Student: The target is holo-[acyl-carrier-protein] synthase from Gammaproteobacteria: MIVSIGTDICSLSRIESAWRRFGDRFVERVLSAGERRAFYELAVANRAAYLCKRFAAKEALGKALGTGIGAGISWQHMEVRRRRGEAPEVVLSGEAKVRADAMGVERIHLSLSDEKDFALAFAVFESR

The starting antibody Fv, with its heavy (HC) and light (LC) chains each numbered sequentially, is: VH: EVQLQQSGPELVKPGASVKMSCKASGYTFTRYVMHWNKQSHGKSLEWIGYINPLFDSTGYNHKFKGKATLTVDKSSSTAYMDVRTLTSEDSAVYYCGREGSDYSLYWGQGTTLTVSS VL: DVLMTQTPLSLPVSLGDQASISCRSSQTLLDEFGFNDLEWYLQKPGQSPKLLIYKISDRASGVPDRFSGSGSGTDFTLKISRVEAEDLGVYYCFQGTHLPPTFGGGTKLEIK

The predicted pose of the binder on its target:
């Protein structure tokens, strides 16, 4: 049973502007440690798109939680993992996991799409 | 260990220009934004601007636009600041600073600029 | 520009006293990404400023727990629970949320 959904569209130019102004401070706020390792392994030309997709994904997850990011829900409570040839996998921790468990969430589905100038994320929270 | 080593003191005449350096070590130079700050004797700090070495992108305090120019040399991990059309009001200690991964700001030791006729 | 107003300008103390320094911003320091970028620095004579507190209340690495930051909106406070000799110097608050980033005018912590 679907218990919640969330979606977000993220502008690549907005993300690039934040990264240009704040440098890695912005990256470290948005990305988990695991995501940062993958980020730095990418060629520089591909990093902005990765960051934009992860930003959109985490905003979508925050909306699916019913809170948005903030009020105890952190960017660091969310990690998006991608295996070769497979759909993105979401791992929640901290207060984000507590809230998802309280909602009865057993599976999280995430779809990412991008265009030259934007990334889209769509999250579905599923119960038993 | 992160270190920012700034160039030595400068004594210059009004109307001249000066170029200061800030050599970074102990970290990946292109990952972090470099900031520059001015502190006149006995006064608080004024932010001059930033430079992101990865993009060569800059932002300036409107008070210093046209006065200061920030550049980097990635191959030597060195940030530079040019200050032009010097007056006595430009006499100050100038600091470079790098933001850290845990929001720690690492500061250079400062470069003293004295503008004297 | 965002004005950062510190009070008091001078704070005479005896060693072991509690000290409290106020900083007021002319506008909120919450940015569009939800970050609050209010920081506290200590500058000892002849030295560069050192970061004590970031994000209003988080202590920088190596900063003793006698330092604490608090506040919200536009009003912020740095407290020192038991002043030691090494704590003497000038304290600055700083906002990095809005361009240009701005510093407060400073509070000199000194012995009575």
């Amino acid at each position: 049973m679907i218990v919640s959904i969330g979606t977000d569209i993220c502008s690549l130019s907005r993300i690039e502007s934040a990264w240009r102004r704040f440098g890695d401070r912005f990256v470290e706020r948005v990305l988990s440690a695991g995501e940062r390792r993958a980020f730095y392994e990418l060629a520089v030309a591909n990093r902005a798109a990765y960051l934009c997709k992860r930003f959109a994904a985490k905003e979508a997850l925050g909306k699916a939680l019913g809170t948005g990011i903030g009020a105890g829900i952190s960017w660091q409570h969310m990690e998006v993992r991608r295996r070769r040839g497979e759909a993105p996998e979401v791992v929640l921790s901290g207060e984000a996991k507590v809230r998802a468990d309280a909602m009865g969430v057993e599976r999280i589905h995430l779809s990412l799409s991008d265009e030259k100038d934007f990334a889209l994320a769509f999250a579905v929270f599923e119960s038993r | 260990e992160v270190q920012l080593q700034q160039s030595g003191p400068e004594l210059v005449k009004p109307g001249a220009s000066v170029k200061m350096s800030c050599k970074a070590s102990g970290y990946t130079f292109t990952r972090y934004v470099m900031h520059w700050n001015k502190q006149s004797h006995g006064k608080s700090l004024e932010w001059i601007g930033y430079i992101n070495p990865l993009f060569d992108s800059t932002g300036y305090n409107h008070k210093f636009k046209g006065k200061a120019t920030l550049t980097v040399d990635k191959s030597s991990s060195t940030a530079y600041m040019d200050v032009r059309t010097l007056t006595s009001e430009d006499s100050a200690v100038y600091y470079c600073g790098r933001e850290g991964s845990d929001y720690s700001l690492y500061w250079g030791q400062g470069t003293t600029l004295t503008v004297s006729s | 520009d965002v004005l950062m107003t510190q009070t008091p300008l001078s704070l005479p103390v005896s060693l072991g006293d509690q000290a409290s320094i106020s900083c007021r911003s002319s506008q909120t320091l919450l940015d569009e990404f939800g970050f609050n970028d209010l920081e506290w620095y200590l500058q000892k004579p002849g030295q560069s400023p050192k970061l004590l507190i970031y994000k209003i209340s988080d202590r920088a690495s190596g900063v003793p727990d006698r330092f604490s930051g608090s506040g919200s909106g536009t009003d912020f406070t740095l407290k020192i629970s038991r002043v030691e000799a090494e704590d003497l110097g000038v304290y600055y608050c700083f906002q990095g949320t809005h361009l240009p980033p701005t510093f407060g005018g400073g509070t000199k912590l000194e012995i009575k």

Tutor: All the structures and binding effects here are computed rather than measured.

Student: What happens with phenylalanine in place of HC Tyr32 and isoleucine in place of HC Leu54?

Tutor: Predicted affinity is lower, so the starting design remains the parent. Phe32 still rests against target Asp24 but lacks the hydroxyl for tyrosine's hydrogen bond to Glu28. Leu54 lies against target Trp19 and Val44, whereas isoleucine only grazes Val44. Either loss could be responsible.

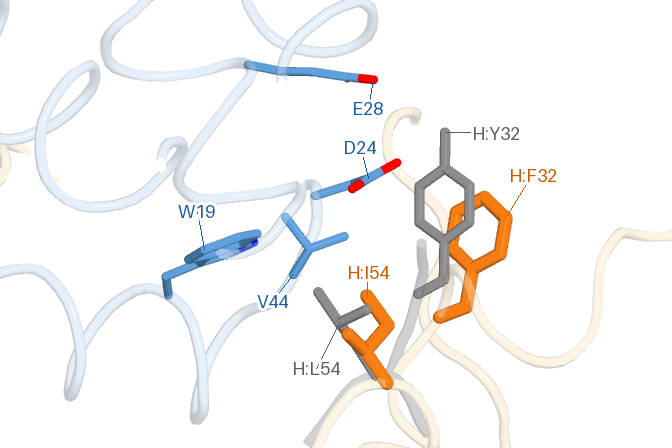
HC Tyr32 to phenylalanine and Leu54 to isoleucine near target Trp19, Asp24, Glu28 and Val44, with old side chains gray, new ones orange and target residues blue. In every panel, a dashed line is a polar contact in that particular model; some don't hold up in repeat predictions, and the text doesn't count them.

Student: And arginine in place of HC Gly100, with lysine in place of LC Gly96?

Tutor: This variant also has lower predicted affinity. Arg100, like the glycine, hardly reaches target Glu28. Lys96 trades a backbone hydrogen bond to target Arg21 for one to Arg25, but brings its positive charge up against that arginine, which may be costly.

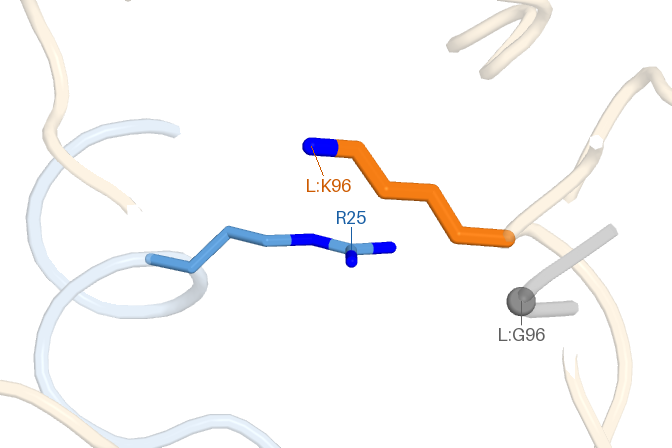
LC Gly96 to lysine, with target Arg25.

Student: What about isoleucine in place of both HC Tyr50 and HC Leu54?

Tutor: Predicted affinity is much lower, and the complex cannot be modelled reliably. In the parent, these CDR-H2 residues cover target Arg21, Trp19 and Val44. Isoleucine branches near the backbone and may fit that surface poorly, though the new contacts are unknown.

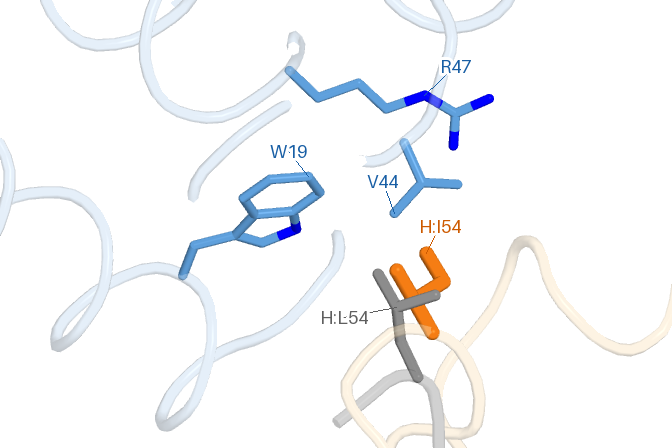
HC Leu54 to isoleucine, with target Trp19, Val44 and Arg47.

Student: Suppose we put leucine in place of HC Ser57 and tyrosine in place of LC Phe35?

Tutor: Predicted affinity falls sharply, with no dependable binding arrangement. The parent's Ser57 sits against target Arg20, and its Phe35 against Phe26 and Arg29. Both replacements are larger, so crowding is one possibility.

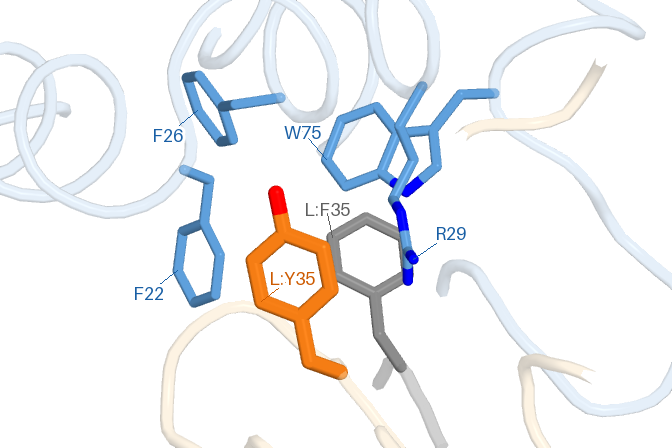
LC Phe35 to tyrosine, with target Phe22, Phe26, Arg29 and Trp75.

Student: How does isoleucine in place of HC Val33 fare, with tyrosine in place of HC Phe55?

Tutor: It gives far lower predicted affinity and an uncertain placement on the target. Val33 ordinarily meets target Phe22, while HC Phe55 lies over Trp19 and Arg20. The additions are small, a methyl group and a hydroxyl, so at least one site may have little room to spare.

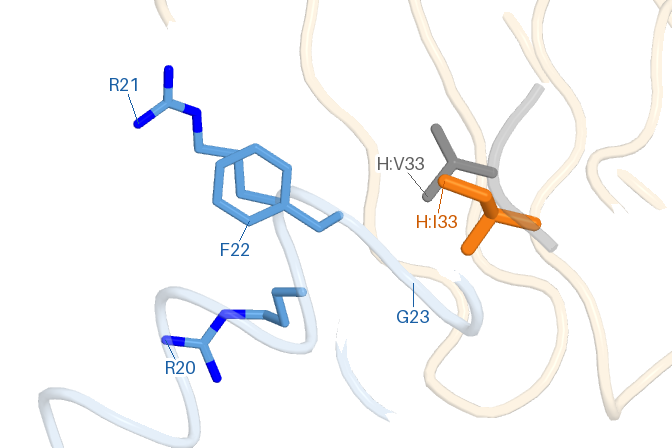
HC Val33 to isoleucine, with target Arg20, Arg21, Phe22 and Gly23.

Student: And asparagine in place of HC Arg31, with arginine in place of LC Leu99?

Tutor: Again predicted affinity is much lower, and no trustworthy complex emerges. The parent's Arg31 lies along target Asp24 and Tyr40, with a backbone hydrogen bond to Asp24. Leu99 touches target Arg21. Asparagine's shorter reach or repulsion between Arg99 and Arg21 could plausibly hurt.

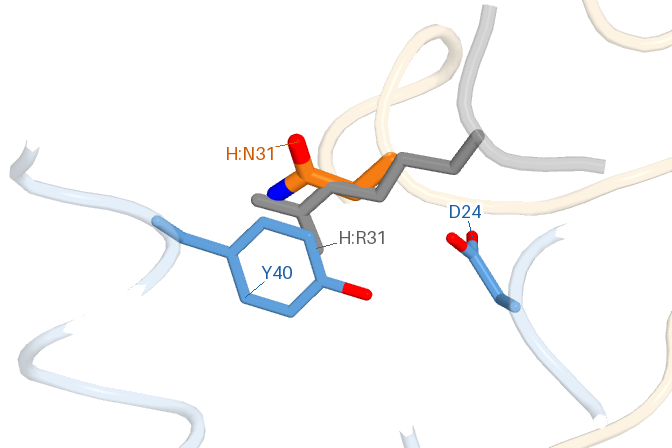
HC Arg31 to asparagine, with target Asp24 and Tyr40.

Student: What of threonine in place of HC Tyr50 and glutamine in place of HC Asn52?

Tutor: The pair makes predicted affinity far lower and leaves the antibody's position in doubt. Threonine removes the ring that meets target Arg21. Asn52 hydrogen bonds to the backbone of target Trp19 and Arg20, a geometry the longer glutamine may be unable to keep.

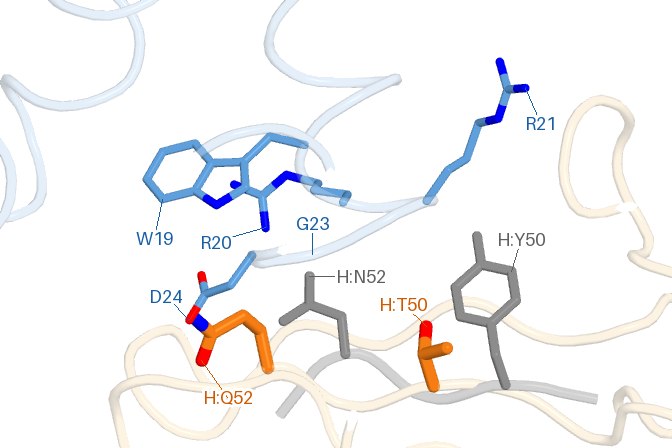
HC Tyr50 to threonine and Asn52 to glutamine, with target Trp19, Arg20, Arg21, Gly23 and Asp24.

Student: What happens with phenylalanine in place of LC Gly34 and aspartate in place of LC His98?

Tutor: Predicted affinity is higher, and this variant becomes the parent. Gly34 in CDR-L1 has no consistent contact, but Phe34 settles against target Ile69, Gly70 and Trp75 and makes a backbone hydrogen bond to Arg29. Its neighbours gain too: LC Phe33 bonds to Arg29 through the backbone, and LC Phe35 meets target Phe22 and Arg25. Asp98, like histidine, only brushes target Arg21. Covering a nonpolar patch seems the likelier benefit, though the substitutions come together.

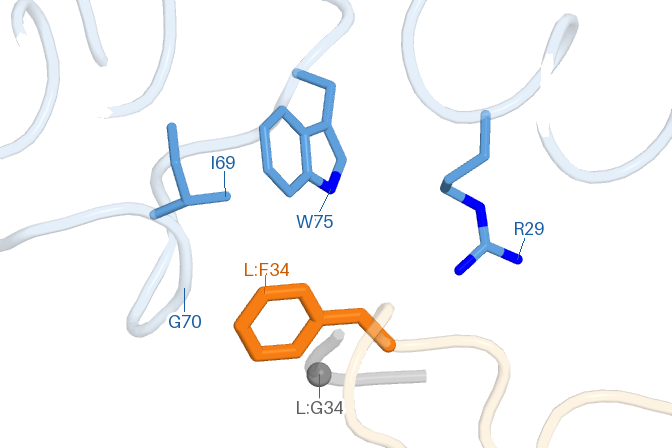
LC Gly34 to phenylalanine, with target Arg29, Ile69, Gly70 and Trp75.

Student: And aspartate in place of LC Leu30, with leucine in place of LC Pro101?

Tutor: The result is higher predicted affinity, so both carry forward. Position 30 has no lasting contact either way, and Leu101 adds only a faint touch on target Arg21. The contacts do not explain the gain.

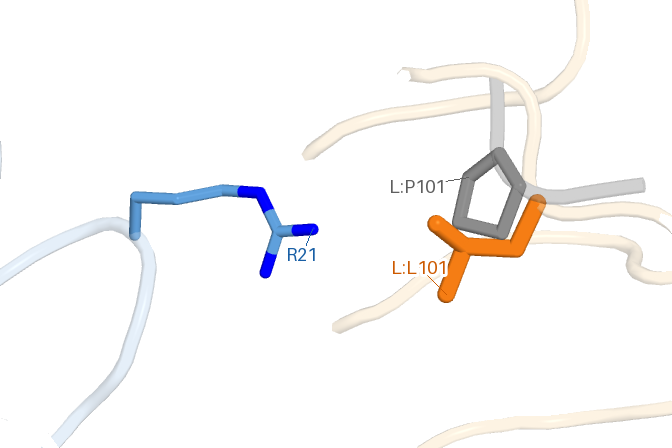
LC Pro101 to leucine, with target Arg21.

Student: What about isoleucine in place of HC Tyr32 and leucine in place of LC Asp31?

Tutor: Predicted affinity is lower than the parent's. Ile32 loses tyrosine's packing and hydrogen bond with target Glu28 and just skims Asp24. LC position 31 makes no regular contact before or after. Phenylalanine at HC 32 also loses this bond, which suggests the hydroxyl matters, although neither substitution appears alone.

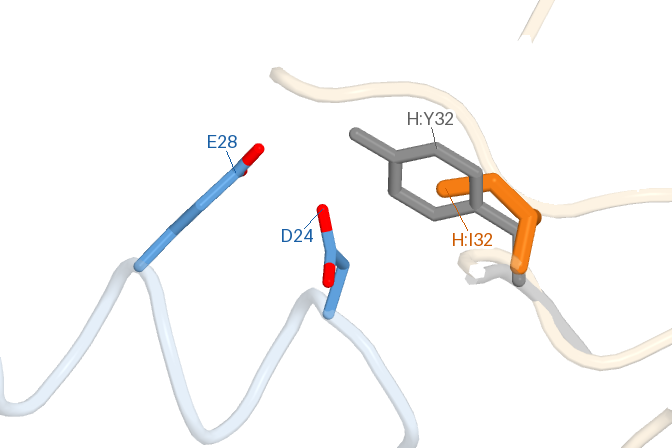
HC Tyr32 to isoleucine, with target Asp24 and Glu28.

Student: Suppose we restore glycine in place of LC Phe34 and proline in place of LC Leu101?

Tutor: Reverting them gives lower predicted affinity. Gly34 can make a backbone hydrogen bond to target Arg29, but the ring's contact with Ile69 disappears, as does Leu101's light touch on Arg21. The parent keeps both larger side chains.

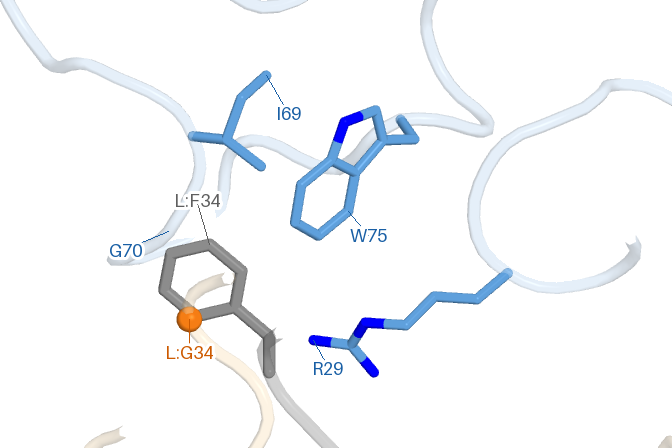
LC Phe34 to glycine, with target Arg29, Ile69, Gly70 and Trp75.

Student: How about glutamate in place of HC Asp102 and arginine in place of HC Leu105?

Tutor: With these, predicted affinity is higher, and we have a new parent. Neither old CDR-H3 residue engages the target steadily. Glutamate, one carbon longer than aspartate, reaches target Arg29 in a salt bridge, and HC Gly100 gains a backbone hydrogen bond to Arg25. Arg105 sits near the like charge of Arg25, so the new bonds may be outweighing some repulsion.

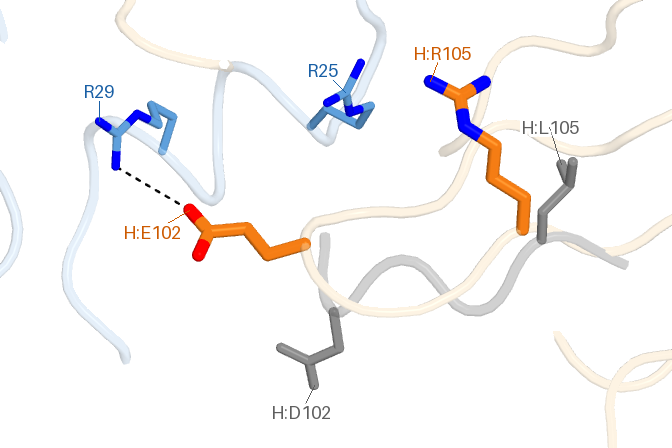
HC Asp102 to glutamate and Leu105 to arginine, with target Arg25 and Arg29.

Student: And serine in place of HC Glu99, with glycine in place of LC Phe34?

Tutor: Predicted affinity comes out lower. Short, neutral serine gives up the salt bridge to target Arg25. Gly34 keeps the backbone bond to Arg29 but uncovers target Ile69, Gly70 and Trp75. Other contacts shift in both directions, yet the lost charge pair and ring packing are the likeliest causes.

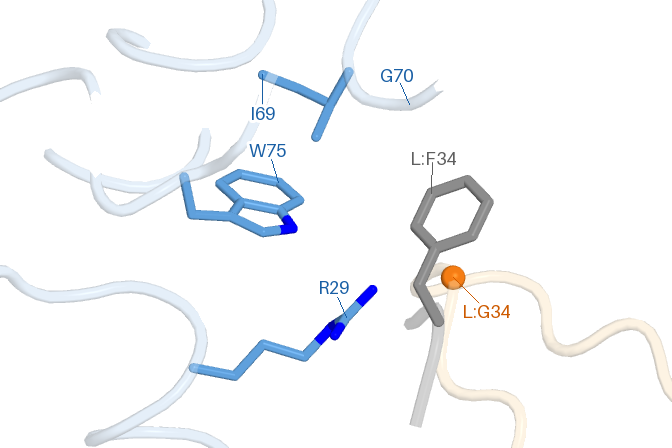
LC Phe34 to glycine, with target Arg29, Ile69, Gly70 and Trp75.

Student: What about glutamate in place of both HC Phe55 and LC Asp37?

Tutor: Predicted affinity is much lower. Glu55 forms a salt bridge with target Arg20 but sacrifices the ring's packing against Trp19 and Arg20. Glu37 loses aspartate's salt bridge to target Arg25 and only grazes Arg29. LC Thr97 gains a backbone bond to Arg21, while those from HC Gly100 to Arg25 and LC Phe34 to Arg29 vanish. Matching the target's charge seems insufficient without the fit.

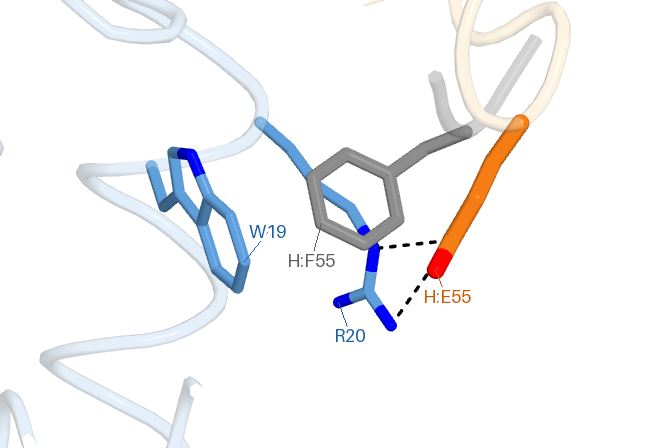
HC Phe55 to glutamate, with target Trp19 and Arg20.

Student: And leucine in place of HC Ser101, with alanine in place of LC Thr97?

Tutor: This variant's predicted affinity is lower, so the parent stays. Leu101 keeps only a marginal contact with target Glu28, and Ala97 loses a faint one with Arg21. HC Arg31 gains a salt bridge to target Asp24, but neighbouring HC Gly100 and LC Gly96 lose their backbone bonds to Arg25 and Arg21. The substitutions may act by shifting their loops.

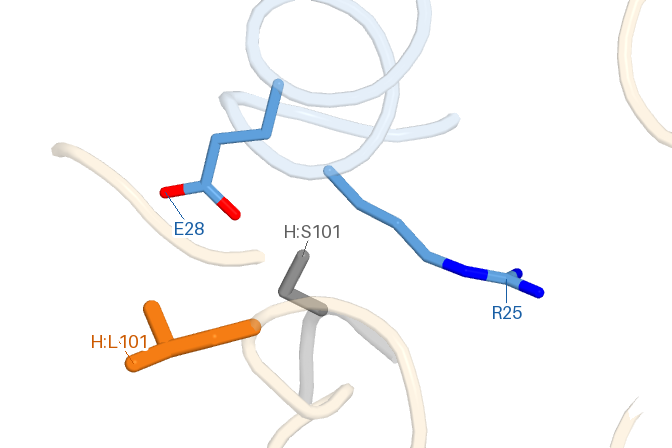
HC Ser101 to leucine, with target Arg25 and Glu28.

Student: Which design is best overall?

Tutor: The one carrying LC Asp30, Phe34, Asp98 and Leu101 with HC Glu102 and Arg105. Its predicted affinity is far higher than the starting design's, and its interface is modelled with confidence. Its sequence is: VH: EVQLQQSGPELVKPGASVKMSCKASGYTFTRYVMHWNKQSHGKSLEWIGYINPLFDSTGYNHKFKGKATLTVDKSSSTAYMDVRTLTSEDSAVYYCGREGSEYSRYWGQGTTLTVSS VL: DVLMTQTPLSLPVSLGDQASISCRSSQTLDDEFFFNDLEWYLQKPGQSPKLLIYKISDRASGVPDRFSGSGSGTDFTLKISRVEAEDLGVYYCFQGTDLPLTFGGGTKLEIK

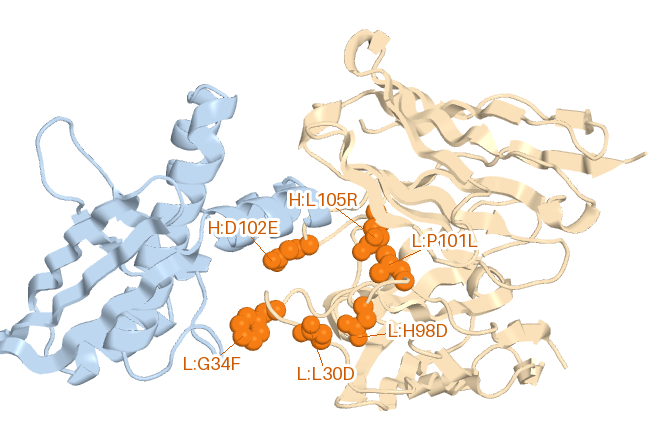
The whole final complex, with the target pale blue, the binder pale orange and side chains that differ from the start as orange spheres.

Student: So what does this target want from a binder?

Tutor: The predictions favor well-placed acids and aromatic rings around its arginine-rich helical surface. HC Glu99 and LC Asp37 pair with target Arg25, HC Glu102 with Arg29, and LC Glu32 with Arg14. Length appears to matter as well as charge.

In CDR-L1, they favor phenylalanines at 33, 34 and 35, with Phe34 reaching target Ile69, Gly70 and Trp75. On the heavy chain, they favor Tyr32 for its bond to target Glu28, Asn52 for its bonds to the target's backbone, and Tyr50, Leu54 and Phe55 against target Trp19 through Arg21.

They disfavor the tested changes to that snug CDR-H2 surface, trading its rings for charges, and giving up the salt bridges to Arg25. Positive residues beside the target's arginines look risky, although HC Arg105 is tolerated. Since every variant pairs two substitutions, these preferences for single positions remain inferences.